# Fitting a minibinder to the helix and strands of NapD

The site on NapD, a chaperone from Pseudomonadota, posed a problem of mixed chemistry. A helix carrying both charged and nonpolar side chains lay beside strands with polar backbone groups. Covering such a surface displaces water, which favors the nonpolar groups but is costly for any polar group left without a partner.

Target sequence: MHISGVIVHARPERAAQVHERLAAIDGVEVHSSDVEGKLIVTLEKEDEKTTVDAFGLLNELPDVLAATMVYHHFEPESDSI

Starting minibinder: STTTVYAPLFSQANENGEREPNIALMATRDGESVFRQQVVNASDGETVDVDVVFDDGSVLTLHVTVYDRDDDGPRRFDVEPDADQPNVRIIQ

Backbone model:
Amino acid sequence: MHISGVIVHARPERAAQVHERLAAIDGVEVHSSDVEGKLIVTLEKEDEKTTVDAFGLLNELPDVLAATMVYHHFEPESDSI
Amino acid sequence: STTTVYAPLFSQANENGEREPNIALMATRDGESVFRQQVVNASDGETVDVDVVFDDGSVLTLHVTVYDRDDDGPRRFDVEPDADQPNVRIIQ
């Protein structure tokens, strides 16, 4: 399980639309936003590939200028055998 | 042990065509995962080195070659390990 903290910088005038789009993505939660278009987001995914793919998706959203991962926690699944 | 690198095939670009010139990748070795994000300010066909540092201080050097696309789309990343680093698998 991968839990990532991401700062998303959106065009300030479009921050509400970006917030709505982020919240619709599976495993993504918006925790705060400000008037300058800075959104604090968590991304929760099961593995490395889905984490990297989802992070790329955040950067490709309309009106997103940049996304920066500021926290990453990896909890490897214990082998059940 | 095998190191697996998960890297994007394309640069980050939003639907407005604007691109953040960086690469974001994750390397996993022996249950340790390291996320690396770096600005890749490179010309078409230029190679930039990205270093991933694991907890034991060992360094994985990745050669990232950047290519412009004919369709004005996001630029393509080719990621290869340093030739001297065996047992590295790249997944793009």

Nothing here was measured: the structures were computed, and every verdict on binding was inferred from them. Each design added mutations to the running best, initially the starting minibinder, and was compared with it. Residues belong to the binder unless identified as the target's.

## The binder's sheet opposite target F55

The Q12S+Q37F variant was predicted to bind far worse. Q37, on the third strand, had rested against target F55 and hydrogen-bonded to the backbone of target A67, while Q12, on the first, only grazed target N59. Phenylalanine cannot form that hydrogen bond, but the variant could not be placed reliably, so the cause stayed uncertain.

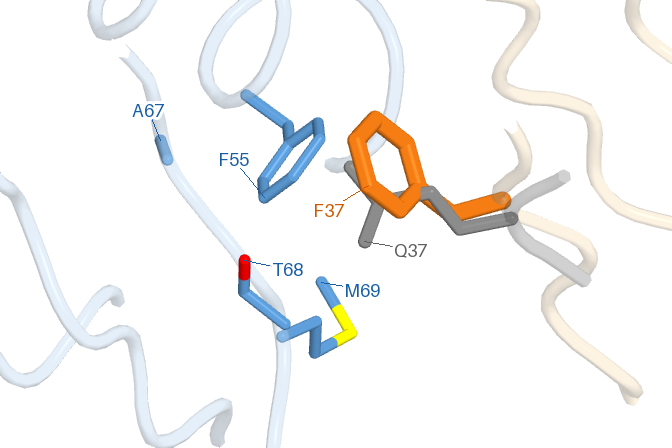
Q37F overlaid on the earlier pose, with the old side chain gray, the new one orange, and target F55, A67, T68 and M69 blue. In every panel, a dashed line is a polar contact in that particular model; the description keeps to bonds found in a majority of the models.

M26S+Q37A sharply lowered predicted affinity. M26, on the second strand, had lain against target E48, T51 and H72. Shortening both it and Q37 probably removed much of the contact surface, and no dependable complex emerged.

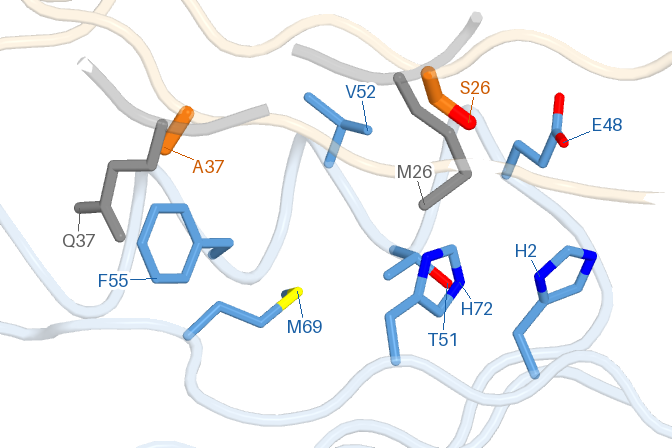
M26S+Q37A near target E48, T51, F55 and H72.

A24L+M26R made a much worse binder in the prediction. A24, also on the second strand, had touched target F55 with its small side chain. Leucine may have crowded that spot, or arginine's charge may have suited methionine's place poorly, but there was no trustworthy pose to distinguish these possibilities.

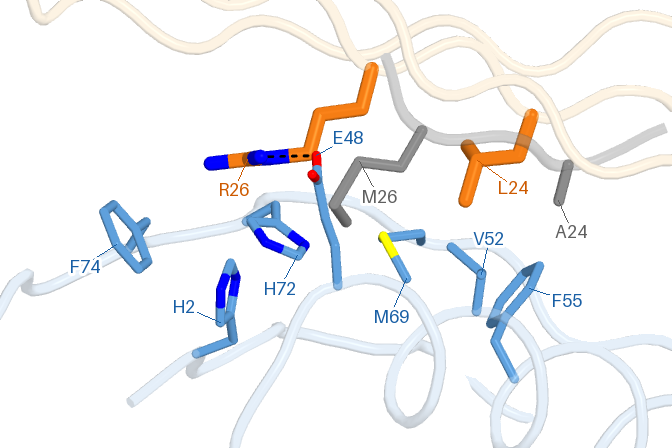
A24L+M26R near target E48, V52, F55 and H72.

M26I+Q37V seemed to hurt modelled binding badly. Two flexible side chains gave way to ones that branch next to the backbone. These generally suit strands, but may have lacked the reach to meet target H72 and F55. The binder's placement was unresolved.

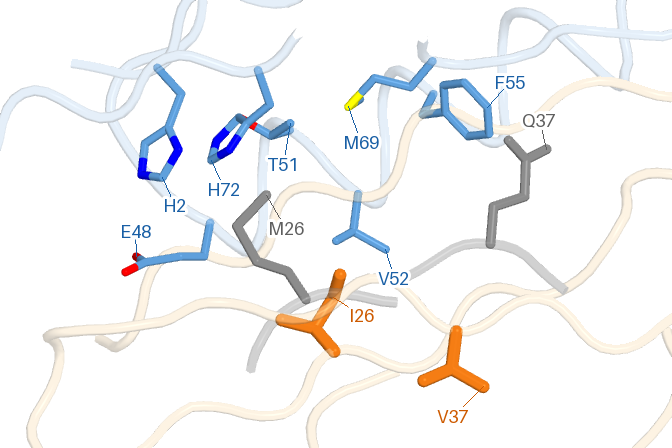
M26I+Q37V overlaid on the earlier pose, near target T51, F55 and H72.

Against the running best, E15Q+Q37R was computed to be far worse. E15, in a loop, had only skimmed target E60, whereas arginine at 37 introduced a charge where glutamine had met the ring of target F55. That mismatch was a plausible cause, though no reliable structure confirmed it.

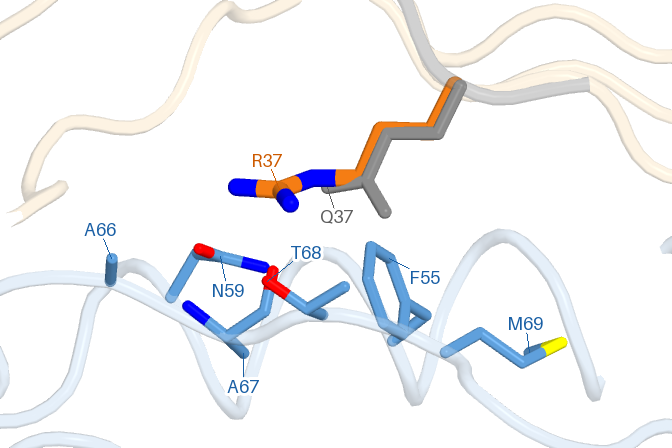
Q37R overlaid on the earlier pose, near target F55, N59 and A67.

Q12E+F35Y underperformed the running best by a wide predicted margin. F35, on the third strand, had nestled against target F55 and M69, where an added hydroxyl might lack a partner. Glutamate at 12 also brought negative charge toward an acidic helix. No convincing pose emerged, and the starting design remained the running best.

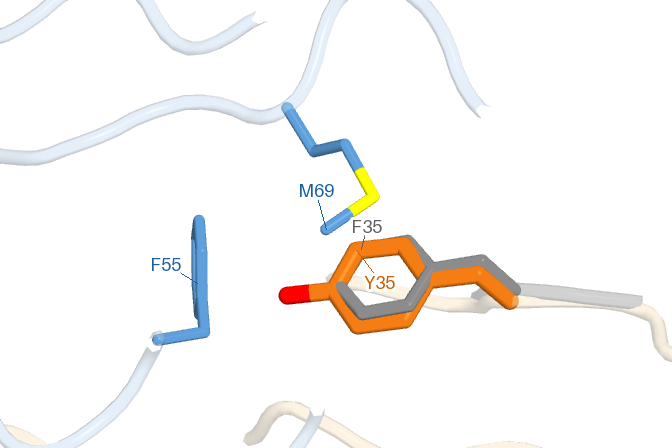
F35Y overlaid on the earlier pose, beside target F55 and M69.

## Along the target helix

The P8R+Q37M variant was predicted to bind far better and became the running best. P8, on the first strand, had hardly reached target V52. Arginine lay along target V52, D53 and L57 and formed a salt bridge with that aspartate. M37 gave up the hydrogen bond to target A67 but packed against target F55 and T68, while A24 lost its contact with target F55.

Charge pairing, nonpolar packing and removal of a proline from a strand could all have contributed, so neither mutation earned sole credit. The hydrogen bond from Q37 was evidently dispensable in this combination.

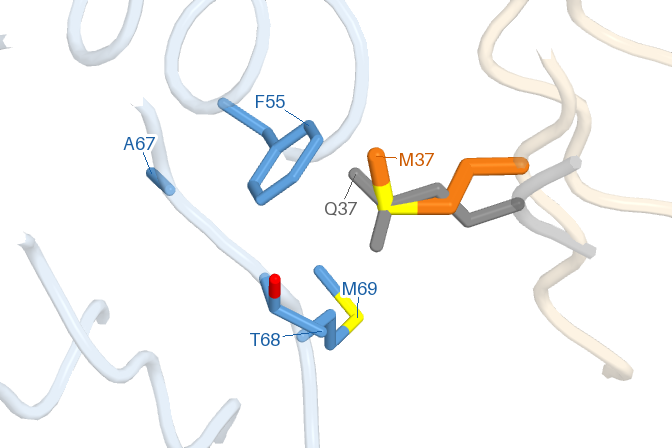
Q37M beside target F55, A67, T68 and M69.

F10Y+R19S lowered predicted affinity. On the first strand, tyrosine kept phenylalanine's contacts with target F55, G56 and N59. On the second, serine lost arginine's hydrogen bond to the backbone of target N59. Although A24 regained target F55, A13 lost its packing and backbone pairing with target L65, suggesting that this edge of the interface had loosened.

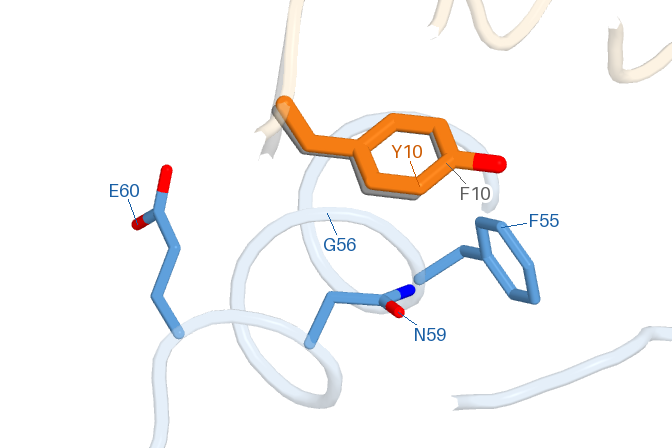
F10Y beside target F55, G56, N59 and E60.

R8Q+S11D gave a much worse modelled binder. Glutamine could not preserve the salt bridge to target D53, and aspartate added negative charge at a position whose backbone had bonded to target E60. Both changes plausibly clashed with the needs of an acidic surface, though the complex could not be modelled with confidence.

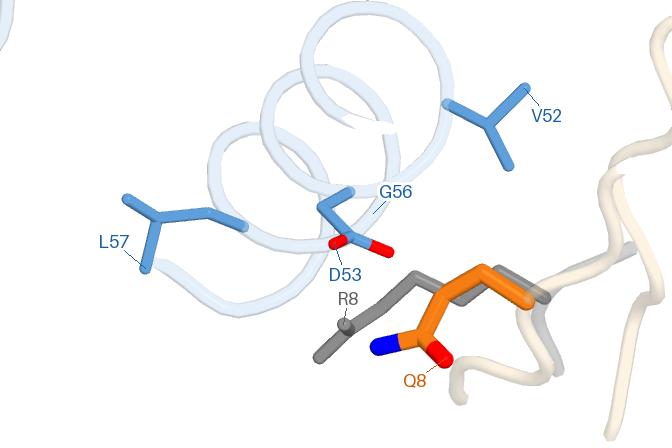
R8Q near target V52, D53, G56 and L57.

Y6R+R8K appeared to damage predicted binding severely. R6 retained tyrosine's contacts with target E48 and K49 and added target V52. K8 still touched target V52 and D53, but lost the salt bridge and the contact with target L57. Positive charge alone apparently did not reproduce arginine's geometry, although losing the ring at 6 may also have mattered.

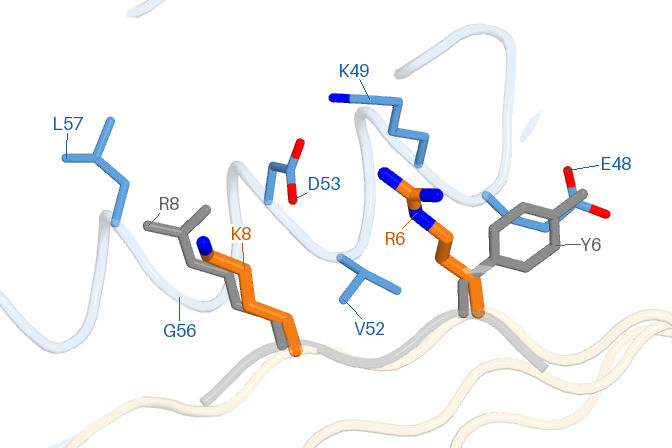
Y6R+R8K near target E48, K49, V52, D53 and L57.

Compared with the running best, R8L+S33T came out far worse in the prediction. Leucine offered no charge to target D53, while S33, on the third strand, had only brushed target H2, E48 and H72. The missing salt bridge was the likelier cause, but there was no settled pose to inspect.

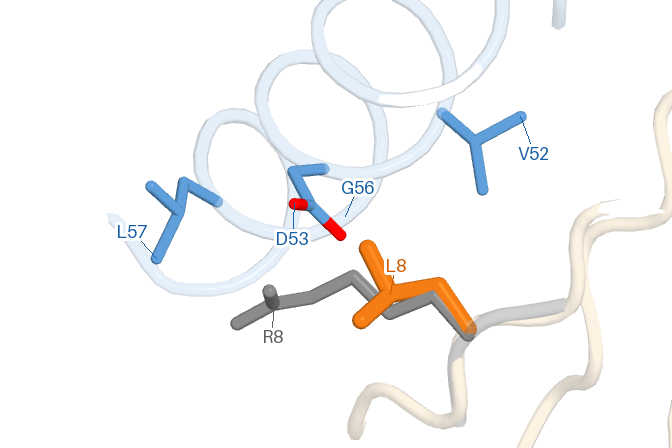
R8L overlaid on the earlier pose, near target V52, D53 and L57.

## Where the target helix meets its strands

Q12K+F35M fell far short of the running best in computed binding. In that running best, Q12 hydrogen-bonded to target N59 and the backbone of target A67. Lysine touched target N59 and A66 but made neither bond. M35 kept target F55 and M69 and added target V52, yet F10 lost target F55 and M26 lost target V52. Either the missing bonds or the rearranged packing could have been responsible.

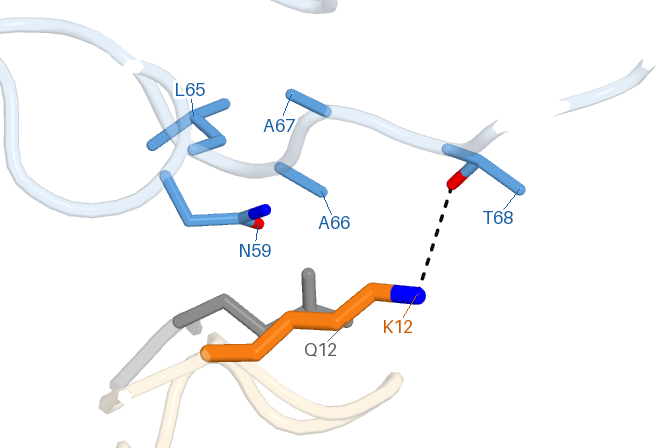
Q12K beside target N59, A66 and A67.

The Q12M+F35V variant was expected to bind far worse. Methionine lacked glutamine's hydrogen-bonding amide, and valine offered target F55 and M69 much less surface than a ring. With no reliable placement, both explanations remained inferences.

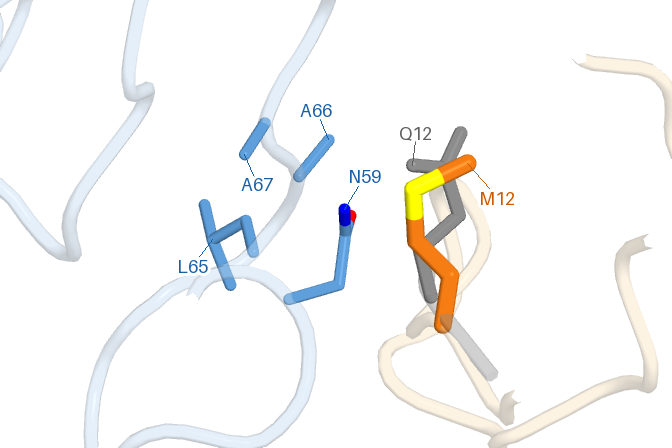
Q12M near target N59, L65, A66 and A67.

A7K+F10M reduced predicted affinity. Position 7 remained at the fringe of target V52, and M10 met target F55, G56 and N59 as phenylalanine had. R8 shifted from target L57 to G56, and M37 lost target T68. These modest changes did not clearly explain the decline, though a flat ring may fit better over a helix glycine.

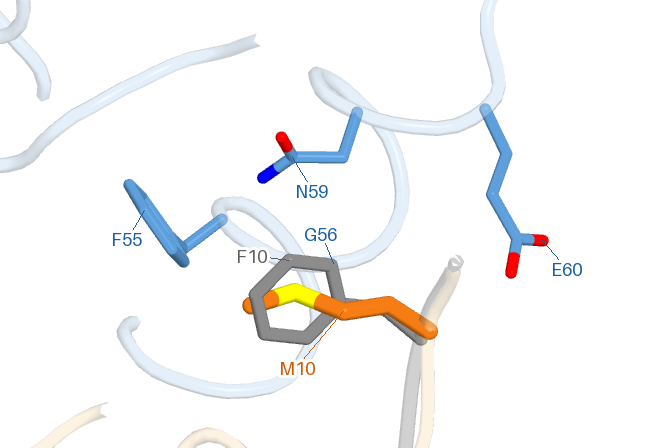
F10M beside target F55, G56, N59 and E60.

M26F+F35R produced a far worse binder in the model. F26 preserved methionine's contacts with target E48, T51, V52 and H72. R35, however, left target F55 and M69 and merely grazed target H72. M37 shifted toward target T51 and V52, but apparently could not make up for the aromatic packing lost at 35.

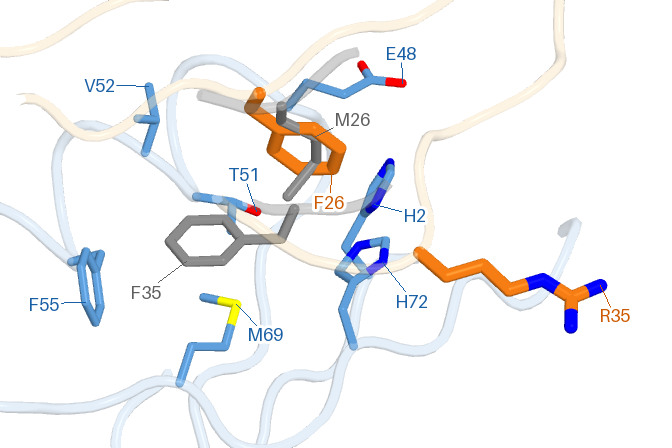
M26F+F35R near target E48, F55, M69 and H72.

S11R+S33T seemed to hurt computed binding. R11 kept the backbone hydrogen bond to target E60 without adding a salt bridge, and T33 settled against target H72. A24 gained target F55 and M26 gained target M69, while M37 lost target T68. The contacts left this result unexplained, and showed that added packing need not mean improvement.

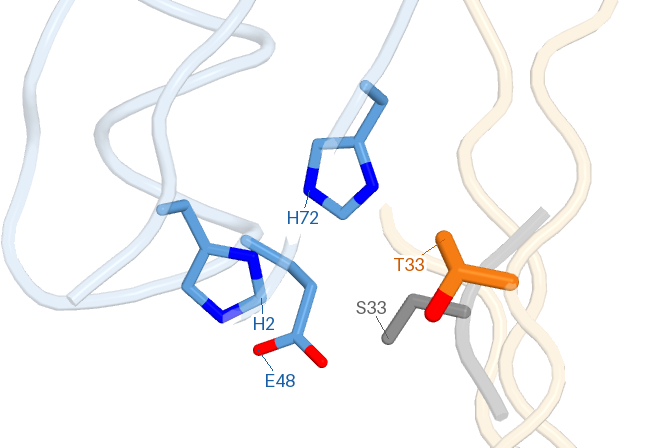
S33T near target H2, E48 and H72.

Set against the running best, F10V+M37V was predicted to be worse. V10 retained target N59 but lost target F55 and G56, and V37 retained target F55 but lost target T68. The shorter side chains probably covered this region less completely, even with A24 touching target F55 again.

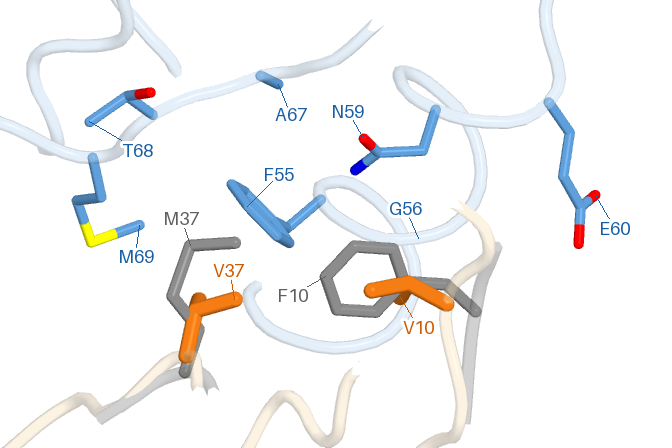
F10V+M37V near target F55, G56, N59 and T68.

S11R+F35A greatly underperformed the running best in modelled binding. R11 again kept its backbone bond, but A35 made no lasting contact. Q12 lost its bond to target A67, and A13 lost its hold on target L65, even as M37 reached target V52 and M69. Because S11R had cost less alongside S33T, removing the ring probably accounted for the deeper fall.

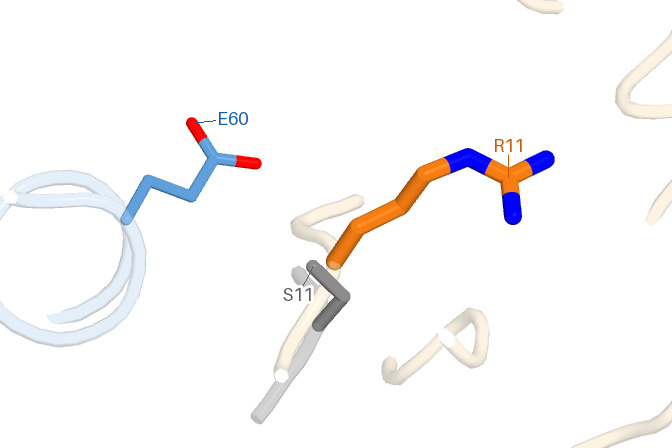
S11R beside target E60.

The A7D+Q12R variant was predicted to bind better and became the running best. D7, like alanine, scarcely met target V52. R12 preserved glutamine's hydrogen bonds to target N59 and the backbone of target A67, packed against target N59 and A66, and added a hydrogen bond to target T68, which M37 no longer touched. Arginine's branched tip can donate hydrogen bonds in several directions, which may explain why it kept bonds that lysine had lost. Its contribution was not separated from that of A7D.

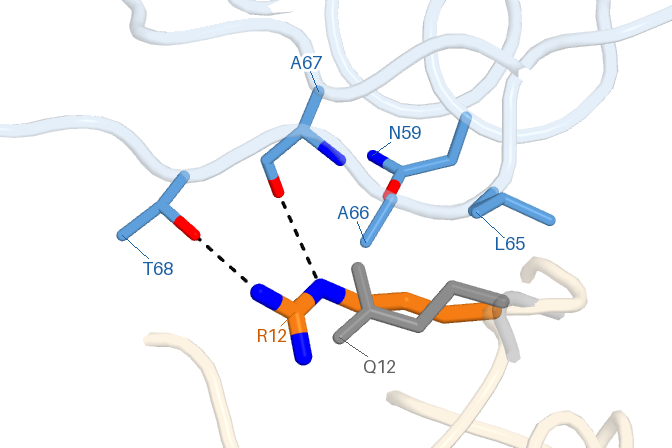
Q12R beside target N59, A66, A67 and T68.

## The interface as a whole

The best design overall carried A7D+P8R+Q12R+Q37M. It was predicted to bind far better than the start, with a confidently modelled interface.

Final sequence: STTTVYDRLFSRANENGEREPNIALMATRDGESVFRMQVVNASDGETVDVDVVFDDGSVLTLHVTVYDRDDDGPRRFDVEPDADQPNVRIIQ

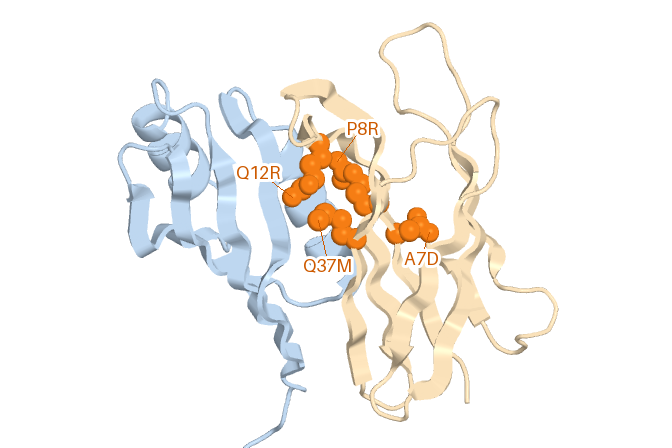
The final complex, with the target pale blue, the binder pale orange and the side chains changed from the start as orange spheres.

The predictions favored nonpolar packing around target F55, supplied by phenylalanines at 10 and 35 and methionine at 37. Nearby, M26 covered target E48, T51, V52 and H72, Y6 lay against target E48 and K49, and T28 hydrogen-bonded to target E48.

Around that center, they favored long polar side chains with specific partners. Arginine at 8 formed salt bridges with target D53 and E60 in the final complex, arginine at 12 linked target N59 to target A67 and T68, and R19 bonded to the backbone of target N59 and V64. The binder's own backbone joined in, with S11 bonding to target E60 and A13 to target L65.

Designs fared worse when they shortened the packing residues, replaced F10 or F35, put arginine at 26, 35 or 37, or used lysine at 8 or 12. Since mutations always came in pairs, these preferences were inferred from combinations. Together they pointed to a binder that keeps target F55 well covered and surrounds it with side chains able to reach the helix's acids and the target's exposed backbone.